# What a Nanobody Needs to Hold a TLP18.3-Family Domain

## The starting design and how it sits

The target is the TLP18.3, Psb32 and MOLO-1 founding protein of phosphatase from Actinomycetes, possibly one domain of it. The binder is a nanobody, numbered here straight along its chain. No binding has been measured here: every structure and every outcome below is computed.

Target sequence: MSGEVAKVKAAELQHGPQGNLAGDGPFTTTQLTRLDEALTLASRETGLTFSVYVGEFHAPTRAHAEALFEKLSDSSVLVAVSPGQRTLHIVTGPGSAPRLPNRSCALAALAMRASFANGDLTGGIVTGLRMLADSAGS

Starting binder sequence: QVQLVEYGGGSVQAGGYLRLSCVASGSLDSIKYLGWYRQAPGKERELVASIFGYTIFFYADSVKGRFTISRDNAKNTVYLQMNSLKPEDTAVYYCAAQYKDDPDKRYWGQGTQVTVSS

Modelled complex:
Amino acid sequence: MSGEVAKVKAAELQHGPQGNLAGDGPFTTTQLTRLDEALTLASRETGLTFSVYVGEFHAPTRAHAEALFEKLSDSSVLVAVSPGQRTLHIVTGPGSAPRLPNRSCALAALAMRASFANGDLTGGIVTGLRMLADSAGS
Amino acid sequence: QVQLVEYGGGSVQAGGYLRLSCVASGSLDSIKYLGWYRQAPGKERELVASIFGYTIFFYADSVKGRFTISRDNAKNTVYLQMNSLKPEDTAVYYCAAQYKDDPDKRYWGQGTQVTVSS
């Protein structure tokens, strides 16, 4: 254990043009900016709080997505995606569910799954957010 | 200038849980990226979980839905809740933060050891 822990060197933390820690995940920094802008706009237009989760689910996957939602406000909308499991859940709470009936969520999910199947995770989420925000209204 | 300090590491039996904390000395409001990384013996450091902004959450497939990242801006603290721990989760865990528009303002904690025995 001692001596096996590698220390992060200053050179490995890179300064300059090569990048930053945000790019270590499944999204480029450009894609993250696009997602953040879409979430901010959807939230501002509706008065709800839109959030995105990307990661695996343990079974039952819907229950896991609902547990993730419990960390959010009652007026949140969670788009939870596991690309590897081909699983997508849209979770609403007491403050958002009356504005997003199941049919609206199902249509957004269908559109998102189509984009995911074409390899466009970011574009799919952005499209789904727009559909959800339009359905929720202001 | 932000300093990050991790707490909550330790030894636990497989199936157990730990909650790691990362306390920042300054406000989290100007930091756009918060992440938890880990480095196991003989392996490269890997991203475990991250928050971009307030609303984009990512989790590595290697944690298989067992971990949850969260933030409490009032306490300037980032958390990693680790459930159903496995021996493969044994590593030094690091908190990291970065300004989105300035990669030279990257902050790392010193790391905290997590050991999961079978």

How does this binder sit? Its CDR2 runs beside a target strand, where the backbones of binder Thr55, Phe57 and Tyr59 pair with target Val52 and Val54. Binder Phe52 and Ile56 lean on a target helix through Leu32, Leu35, Asp36 and Leu39. Binder Tyr33, Gln98 and Arg106 meet the target loop around Asn20, Leu21 and Ala22. At the edge, binder Lys64 forms a salt bridge with target Glu56, while binder Asp61 sits uneasily near that same negative charge.

Each trial alters the best design so far, called the reference. A swap is carried forward only if it is predicted to beat that reference.

## The CDR2 strand and the CDR3 loop

Trial 1. What happens if Phe52Val and Arg106Tyr are made together? Phe52 lies against target Ala22, Leu32 and Asp36, and Arg106 rests on target Leu21.

Result: the pair is a far poorer predicted binder, and the reference stays. The model finds no dependable placement for either new side chain. Valine is much smaller than phenylalanine and may fill the helix-facing space badly, but the trial cannot divide the blame.

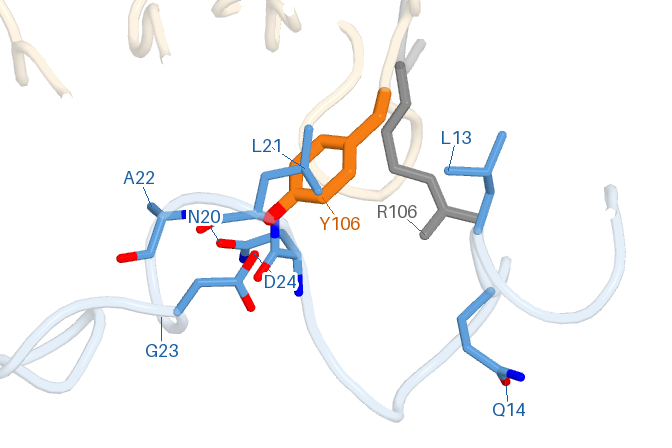
Arg106Tyr, old side chain gray and new one orange, laid onto the earlier pose near target residues Leu13, Gln14, Asn20, Leu21, Ala22, Gly23 and Asp24 in blue. In every panel, a dashed line is a polar contact in that particular model; the text counts only contacts that most of the models share.

Trial 2. Can Gln98Met replace a polar side chain with a greasy one? Gln98 packs against target Asn20 and Leu21, and its side chain hydrogen-bonds to the backbone of Leu21.

Result: predicted binding is essentially unchanged, so the swap is not kept. Met98 merely grazes target Thr29, and the binder shifts. Phe52 reaches Thr33 and Arg106 gains a salt bridge with Asp24, but Tyr33 and Phe52 leave Ala22, and Ile56 leaves Leu32. These gains and losses may roughly cancel.

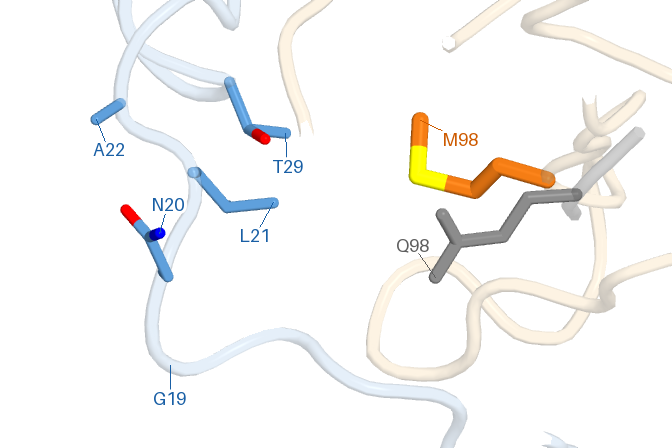
Gln98Met beside target residues Gly19, Asn20, Leu21, Ala22 and Thr29.

Trial 3. Does Phe57Leu matter, if the recorded contacts of Phe57 are backbone hydrogen bonds to target Val52 and Val54?

Result: the swap scores far below the reference. The pose moves, the backbone pairing at 57 disappears, and Leu57 has only a faint contact with Val54. Tyr37 also loses Asp24, and Phe52 loses Ala22. Leucine can still form backbone hydrogen bonds, so the missing aromatic ring may matter to how this stretch settles.

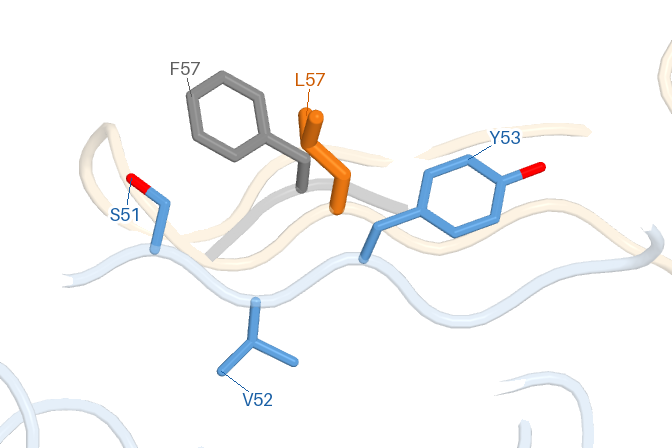
Phe57Leu beside target residues Ser51, Val52 and Tyr53.

Trial 4. What does one added hydroxyl do in Phe58Tyr? Phe58 packs on target Gly25, Pro26 and Val54.

Result: predicted binding is about level with the reference, which stays. Tyr58 keeps all of those neighbors. The pose shifts, giving Arg106 a salt bridge with Asp24 but costing Tyr33 its packing on Leu21, Ile56 its packing on Leu32 and Asp61 its packing on Glu56. The retained aromatic ring probably explains why Tyr58 holds its place.

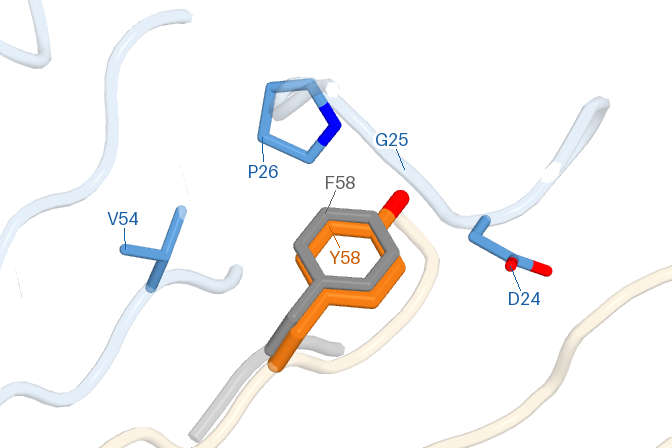
Phe58Tyr beside target residues Asp24, Gly25, Pro26 and Val54.

Trial 5. Will the helix accept Ile56His? Ile56 nestles among target Leu32, Leu35, Asp36 and Leu39.

Result: the swap is predicted to weaken binding by a large margin. No reliable pose emerges, so there are no new contacts to interpret. Histidine is more polar than isoleucine, a likely poor match for a surface so rich in leucine.

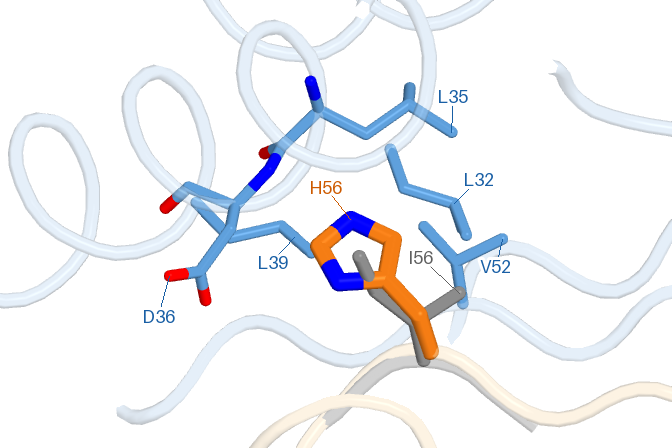
Ile56His laid onto the earlier pose, near target residues Leu32, Leu35, Asp36, Leu39 and Val52.

Trial 6. If leucine is one test of position 57, what does Phe57Thr show? The reference still has Phe57, with its backbone paired to target Val52 and Val54.

Result: a large predicted loss. The model cannot place the variant with confidence. Threonine, like leucine, lacks the aromatic ring, and it is smaller and more polar; that fits the idea that the ring helps here, though the listed contacts do not prove it.

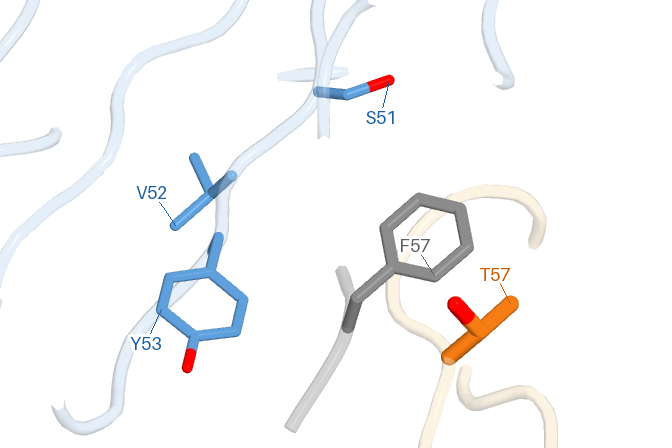
Phe57Thr beside target residues Ser51, Val52 and Tyr53.

Trial 7. Can Gln98Asn keep the polar chemistry with a shorter side chain? Gln98 still touches target Asn20 and Leu21 and hydrogen-bonds to the backbone of Leu21.

Result: the variant is a poorer predicted binder. Asn98 holds no lasting contact with the target, the pose shifts, and Phe52 loses Ala22. The shorter side chain probably fails to reach what glutamine reached.

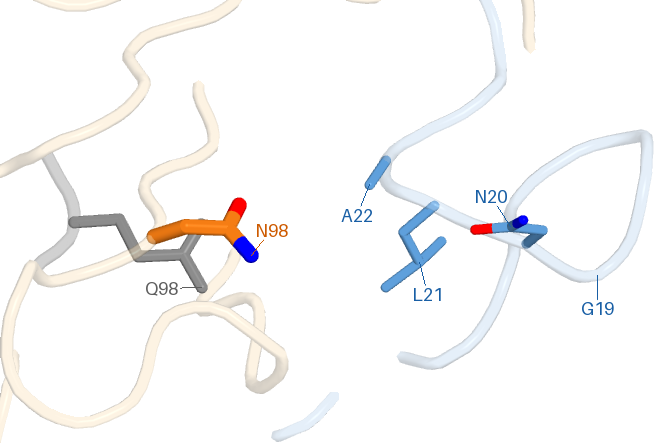
Gln98Asn beside target residues Gly19, Asn20, Leu21 and Ala22.

## CDR3 from residue 98 to residue 106, beside CDR2

Trial 8. What if both ends of this CDR3 stretch change, with Pro103Leu and Arg106Lys? Pro103 only brushes target Gly19 and Asn20, while Arg106 packs on Leu21.

Result: predicted binding is improved, and this double variant becomes the reference. Leu103 now packs on Thr29, Lys106 lies along Gly19, Asn20 and Leu21, and the Tyr33 side chain hydrogen-bonds to the backbone of Leu21. Leucine's larger, more flexible greasy side chain may help, while lysine preserves the positive charge; the two effects are not separated.

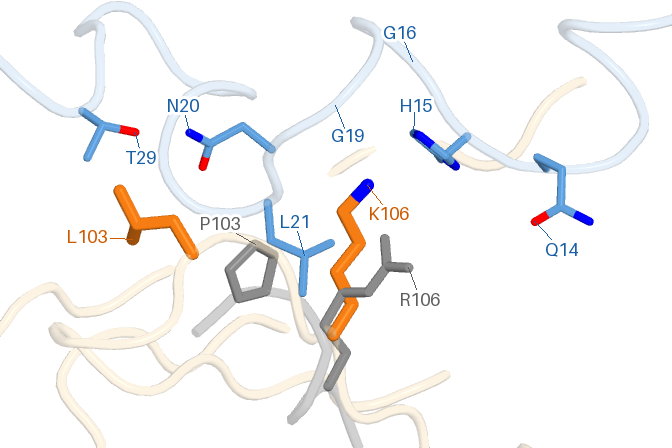
Arg106Lys and Pro103Leu beside target residues Gln14, His15, Gly16, Gly19, Asn20, Leu21 and Thr29.

Trial 9. How does the new reference take Ile56Leu with Phe57Pro? Ile56 faces target Leu32, Leu35, Asp36 and Leu39; the backbone of Phe57 pairs with Val52 and Val54.

Result: the pair scores far below the reference, with no trustworthy pose. Proline's backbone has less hydrogen-bonding capacity than other residues', a plausible problem in a paired stretch. Whether Ile56Leu does harm by itself remains open.

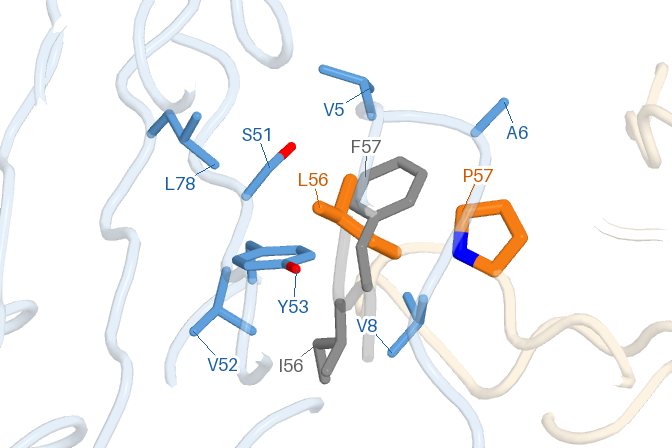
Ile56Leu and Phe57Pro beside target residues Val5, Ala6, Val8, Ser51, Val52, Tyr53 and Leu78.

Trial 10. Now consider Tyr33Phe and Phe52His. Tyr33 packs on target Leu21 and Ala22 and hydrogen-bonds to the backbone of Leu21; Phe52 packs on Ala22, Leu32 and Asp36. Which features are dispensable?

Result: predicted binding is reduced. Phe33 keeps its packing but not the hydrogen bond, and His52 retains only Leu32. Elsewhere, Lys106 gains a hydrogen bond to the backbone of Pro17 but leaves Gly19, Tyr37 loses its bond to the backbone of Leu21, and Leu103 leaves Thr29. Histidine's polarity may suit the helix less well, though the swaps remain entangled.

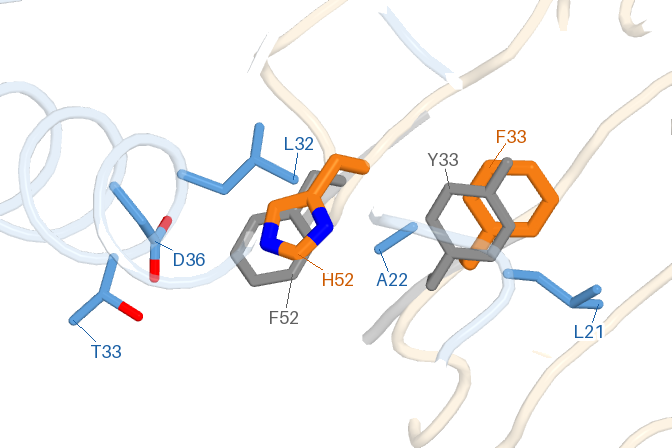
Phe52His and Tyr33Phe beside target residues Leu21, Ala22, Leu32, Thr33 and Asp36.

Trial 11. Does Gln98Met behave the same in this changed setting? Gln98 now packs on target Leu21, and its side chain hydrogen-bonds to the backbone of Ala22.

Result: the swap is a better predicted binder and becomes the reference. Met98 itself only skims Thr29. The pose shifts: Glu44 packs on Ala22, while Arg45 packs on Leu21 and pairs backbone to backbone with Asn20. Tyr33 gives up Leu21 and Ala22. The benefit may therefore come from the new framework contacts more than from methionine's own touch.

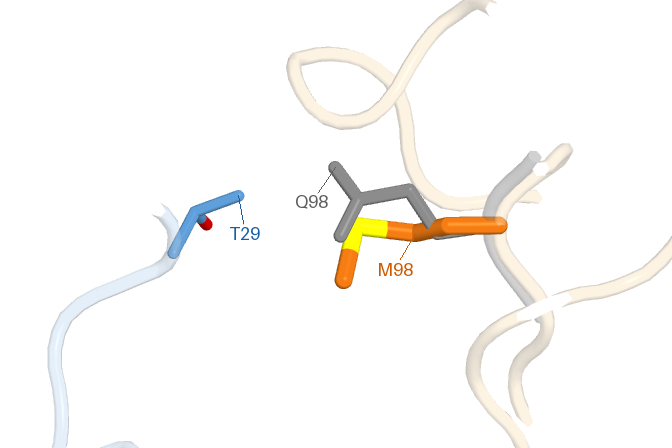
Gln98Met, with the old binder laid onto the new pose, beside target residue Thr29.

## CDR1, the CDR2 strand and the tip of CDR3

Trial 12. What do Lys32Leu and Thr55Ile change together? Lys32 forms a salt bridge with target Asp36. Thr55 packs on Ser51, and its backbone pairs with Val52.

Result: a large predicted loss, without a pose firm enough to read. Leucine removes the positive charge facing Asp36, a likely cost, but the bulkier isoleucine at 55 could also contribute.

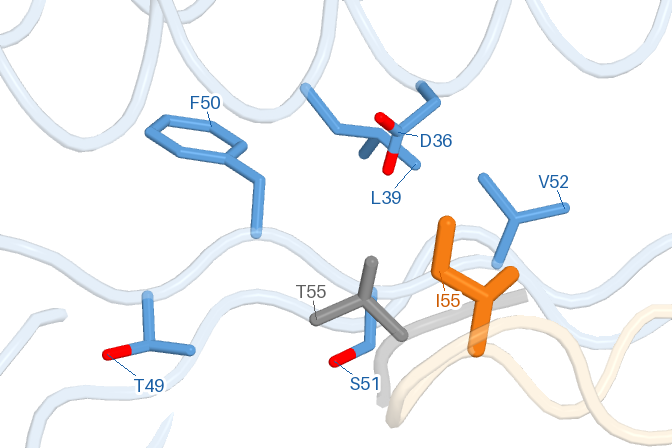
Thr55Ile laid onto the earlier pose, near target residues Asp36, Leu39, Thr49, Phe50, Ser51 and Val52.

Trial 13. Tyr33 now makes only light contact with target Asp24 and Leu32. Is it free to become Ile, as in Tyr33Ile?

Result: far from it; the variant is a much poorer predicted binder. Ile33 packs on Leu21 and Ala22, Met98 gains Asn20 and Leu21, and Ile56 gains Leu32. Yet the shift removes Glu44 from Ala22 and Arg45 from both Asn20 and Leu21. Losing that framework footing may outweigh the added greasy packing.

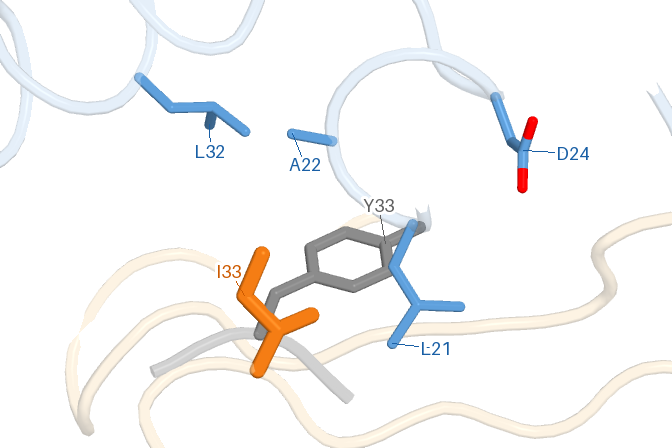
Tyr33Ile beside target residues Leu21, Ala22, Asp24 and Leu32.

Trial 14. Can Phe52Leu and Phe58Tyr work as a pair? Phe52 packs on target Leu32, Thr33 and Asp36; Phe58 packs on Gly25, Pro26 and Val54.

Result: the pair is predicted to weaken binding greatly. Leu52 loses Thr33, while Tyr58 keeps its neighbors. Lys32 packs on Asp36, Tyr33 packs on Leu32, and Leu103's backbone hydrogen-bonds to Thr29, though Leu103 loses its packing there and Ile56 leaves Asp36. Leucine has no aromatic ring to offer the helix, but the contacts do not account for so large a drop.

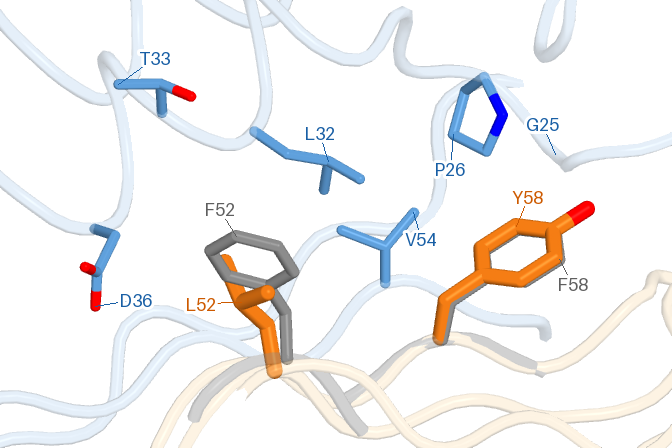
Phe58Tyr and Phe52Leu beside target residues Gly25, Pro26, Leu32, Thr33, Asp36 and Val54.

Trial 15. What does Phe58Tyr do alone in this reference, where Phe58 still packs on target Gly25, Pro26 and Val54?

Result: it scores below the reference, though not by the large margin of the preceding pair. Tyr58 again keeps its neighbors, but Tyr37 leaves Leu21, Glu44 leaves Ala22, and Arg45 loses its backbone pairing with Asn20. The same swap was neutral in the starting design, which lacked those Glu44 and Arg45 contacts; their loss may explain the difference.

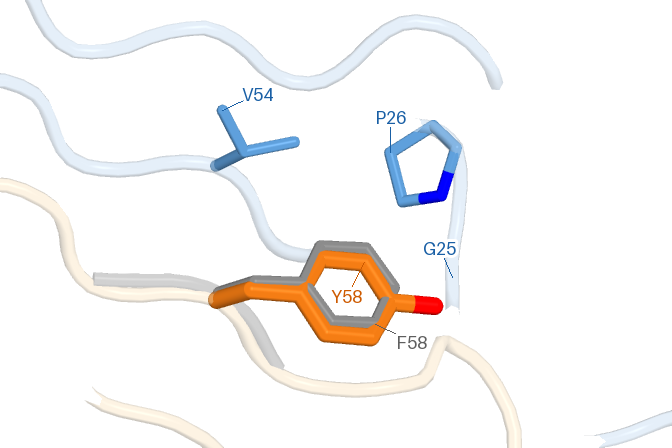
Phe58Tyr beside target residues Gly25, Pro26 and Val54.

Trial 16. Try Phe58Met with Leu103Glu. Phe58 has the same loop and strand neighbors, and Leu103 packs on target Thr29. Can a flexible side chain and a charged one stand in?

Result: predicted binding is reduced. Met58 turns to Phe27 and Leu32, and Glu103 finds no stable partner. Thr68 gains Lys71, but Lys32 loses its salt bridge with Asp36, Tyr37 leaves Leu21, and Glu44 leaves Ala22. Glutamate cannot offer leucine's greasy surface, although neither swap is isolated.

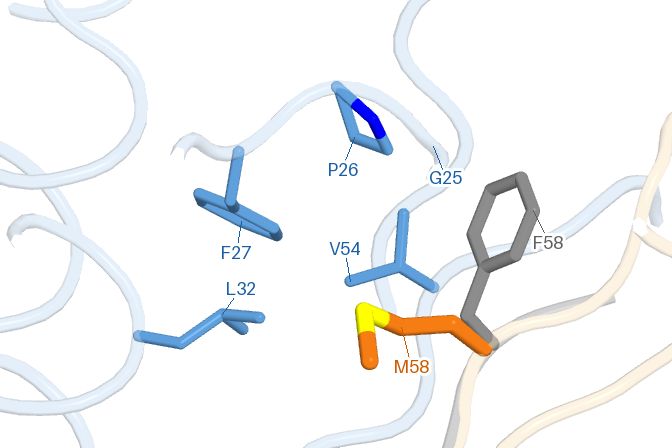
Phe58Met beside target residues Gly25, Pro26, Phe27, Leu32 and Val54.

Trial 17. How much does the ring matter in Tyr59Val? Tyr59 packs on target Tyr53, and its backbone pairs with Val54.

Result: the swap is a poorer predicted binder. Val59 keeps both the packing and the pairing, and Phe57 gains Tyr53. The pose nevertheless shifts, and the Tyr37 packing on Leu21, Glu44 packing on Ala22 and Arg45 pairing with Asn20 are lost. Valine's smaller side chain probably supports this edge less well.

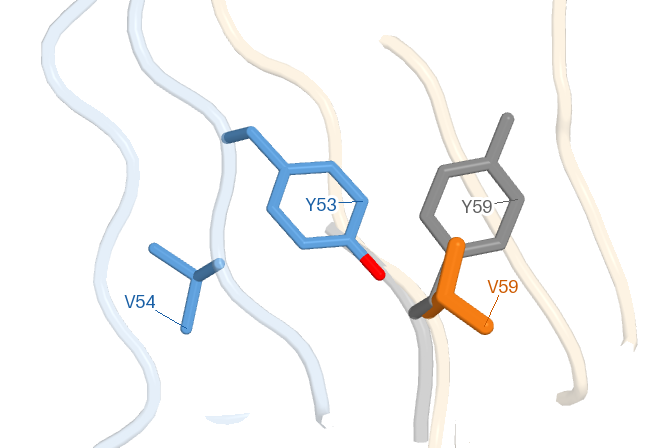
Tyr59Val beside target residues Tyr53 and Val54.

Trial 18. Finally for these positions, what of Phe52Met and Leu103Ser? Phe52 packs on target Leu32, Thr33 and Asp36, and Leu103 on Thr29.

Result: a large predicted loss. Met52 spreads over Leu32, Leu35, Asp36 and Leu39, while Ser103 barely meets Thr33. Lys32 hydrogen-bonds to Thr33 and packs on Asp36 but loses its salt bridge there; Tyr33 gains Leu32, and Tyr37 loses Leu21 and its hydrogen bond to Asp24. Small, polar serine is a weak substitute for leucine, but the pair leaves each share unknown.

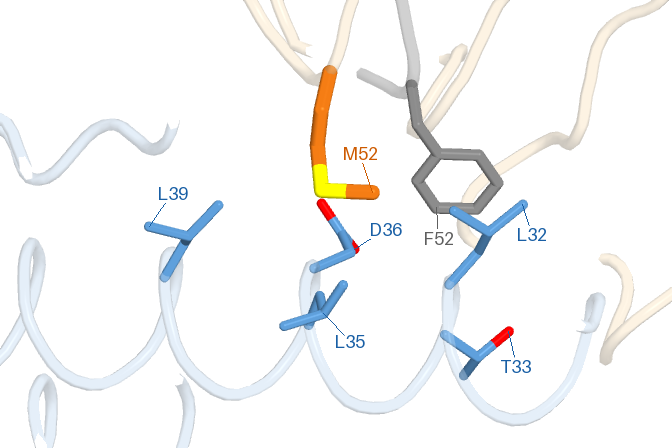
Phe52Met beside target residues Leu32, Thr33, Leu35, Asp36 and Leu39.

## The finished interface

The best design overall is the reference set in trial 11, carrying Pro103Leu, Arg106Lys and Gln98Met. It is predicted to bind far better than the starting design, and its modelled interface is confident.

Final binder sequence: QVQLVEYGGGSVQAGGYLRLSCVASGSLDSIKYLGWYRQAPGKERELVASIFGYTIFFYADSVKGRFTISRDNAKNTVYLQMNSLKPEDTAVYYCAAMYKDDLDKKYWGQGTQVTVSS

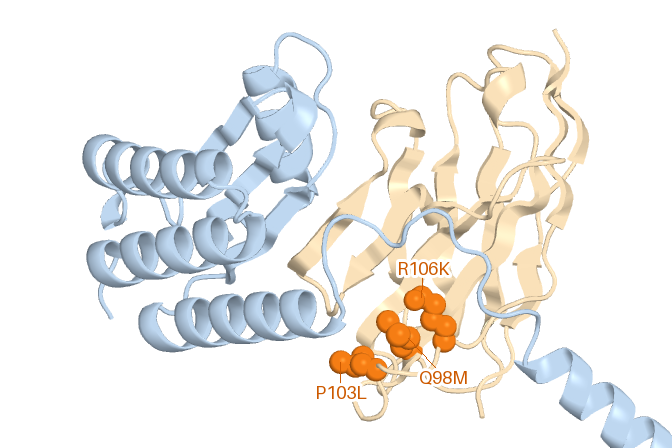
The whole final complex, target pale blue and binder pale orange, with the side chains that differ from the start shown as orange spheres.

## What this target wants from a binder

The predictions favor a CDR2 that pairs with the target strand at Val52 and Val54 while turning greasy side chains toward the helix. Phenylalanine is the best residue tried at 57: leucine and threonine each fare far worse alone. Isoleucine suits 56, where histidine is strongly disfavored; leucine there was tested only alongside a proline at 57. Phenylalanine at 52 is favored too, though every alternative came with a second swap. Tyrosine at 59 is preferred over valine.

At 58, phenylalanine is the safer choice against Gly25, Pro26 and Val54. Tyrosine is neutral in one setting and harmful in another, a reminder that a swap's value depends on the rest of the pose.

Around the Asn20 to Ala22 loop, methionine at 98 pays off only after the 103 and 106 changes, while asparagine is disfavored in the starting design. Leucine at 103 and lysine at 106 are favored as a pair. Glutamate and serine at 103 appear only in losing pairs, so the case against them is suggestive. Tyrosine at 33 deserves keeping even when its contacts look light, since isoleucine costs a great deal.

Charge should complement the target: the final model places positive Lys32 by Asp36, Lys64 by Glu56 and Lys106 by Asp24. Extra negative charge near Glu56 looks unwise, with Asp61 already close, though no trial tests this. Above all, the predictions favor protecting the framework contacts of Tyr37, Glu44 and Arg45, because several losing swaps keep their own contacts and still disturb those.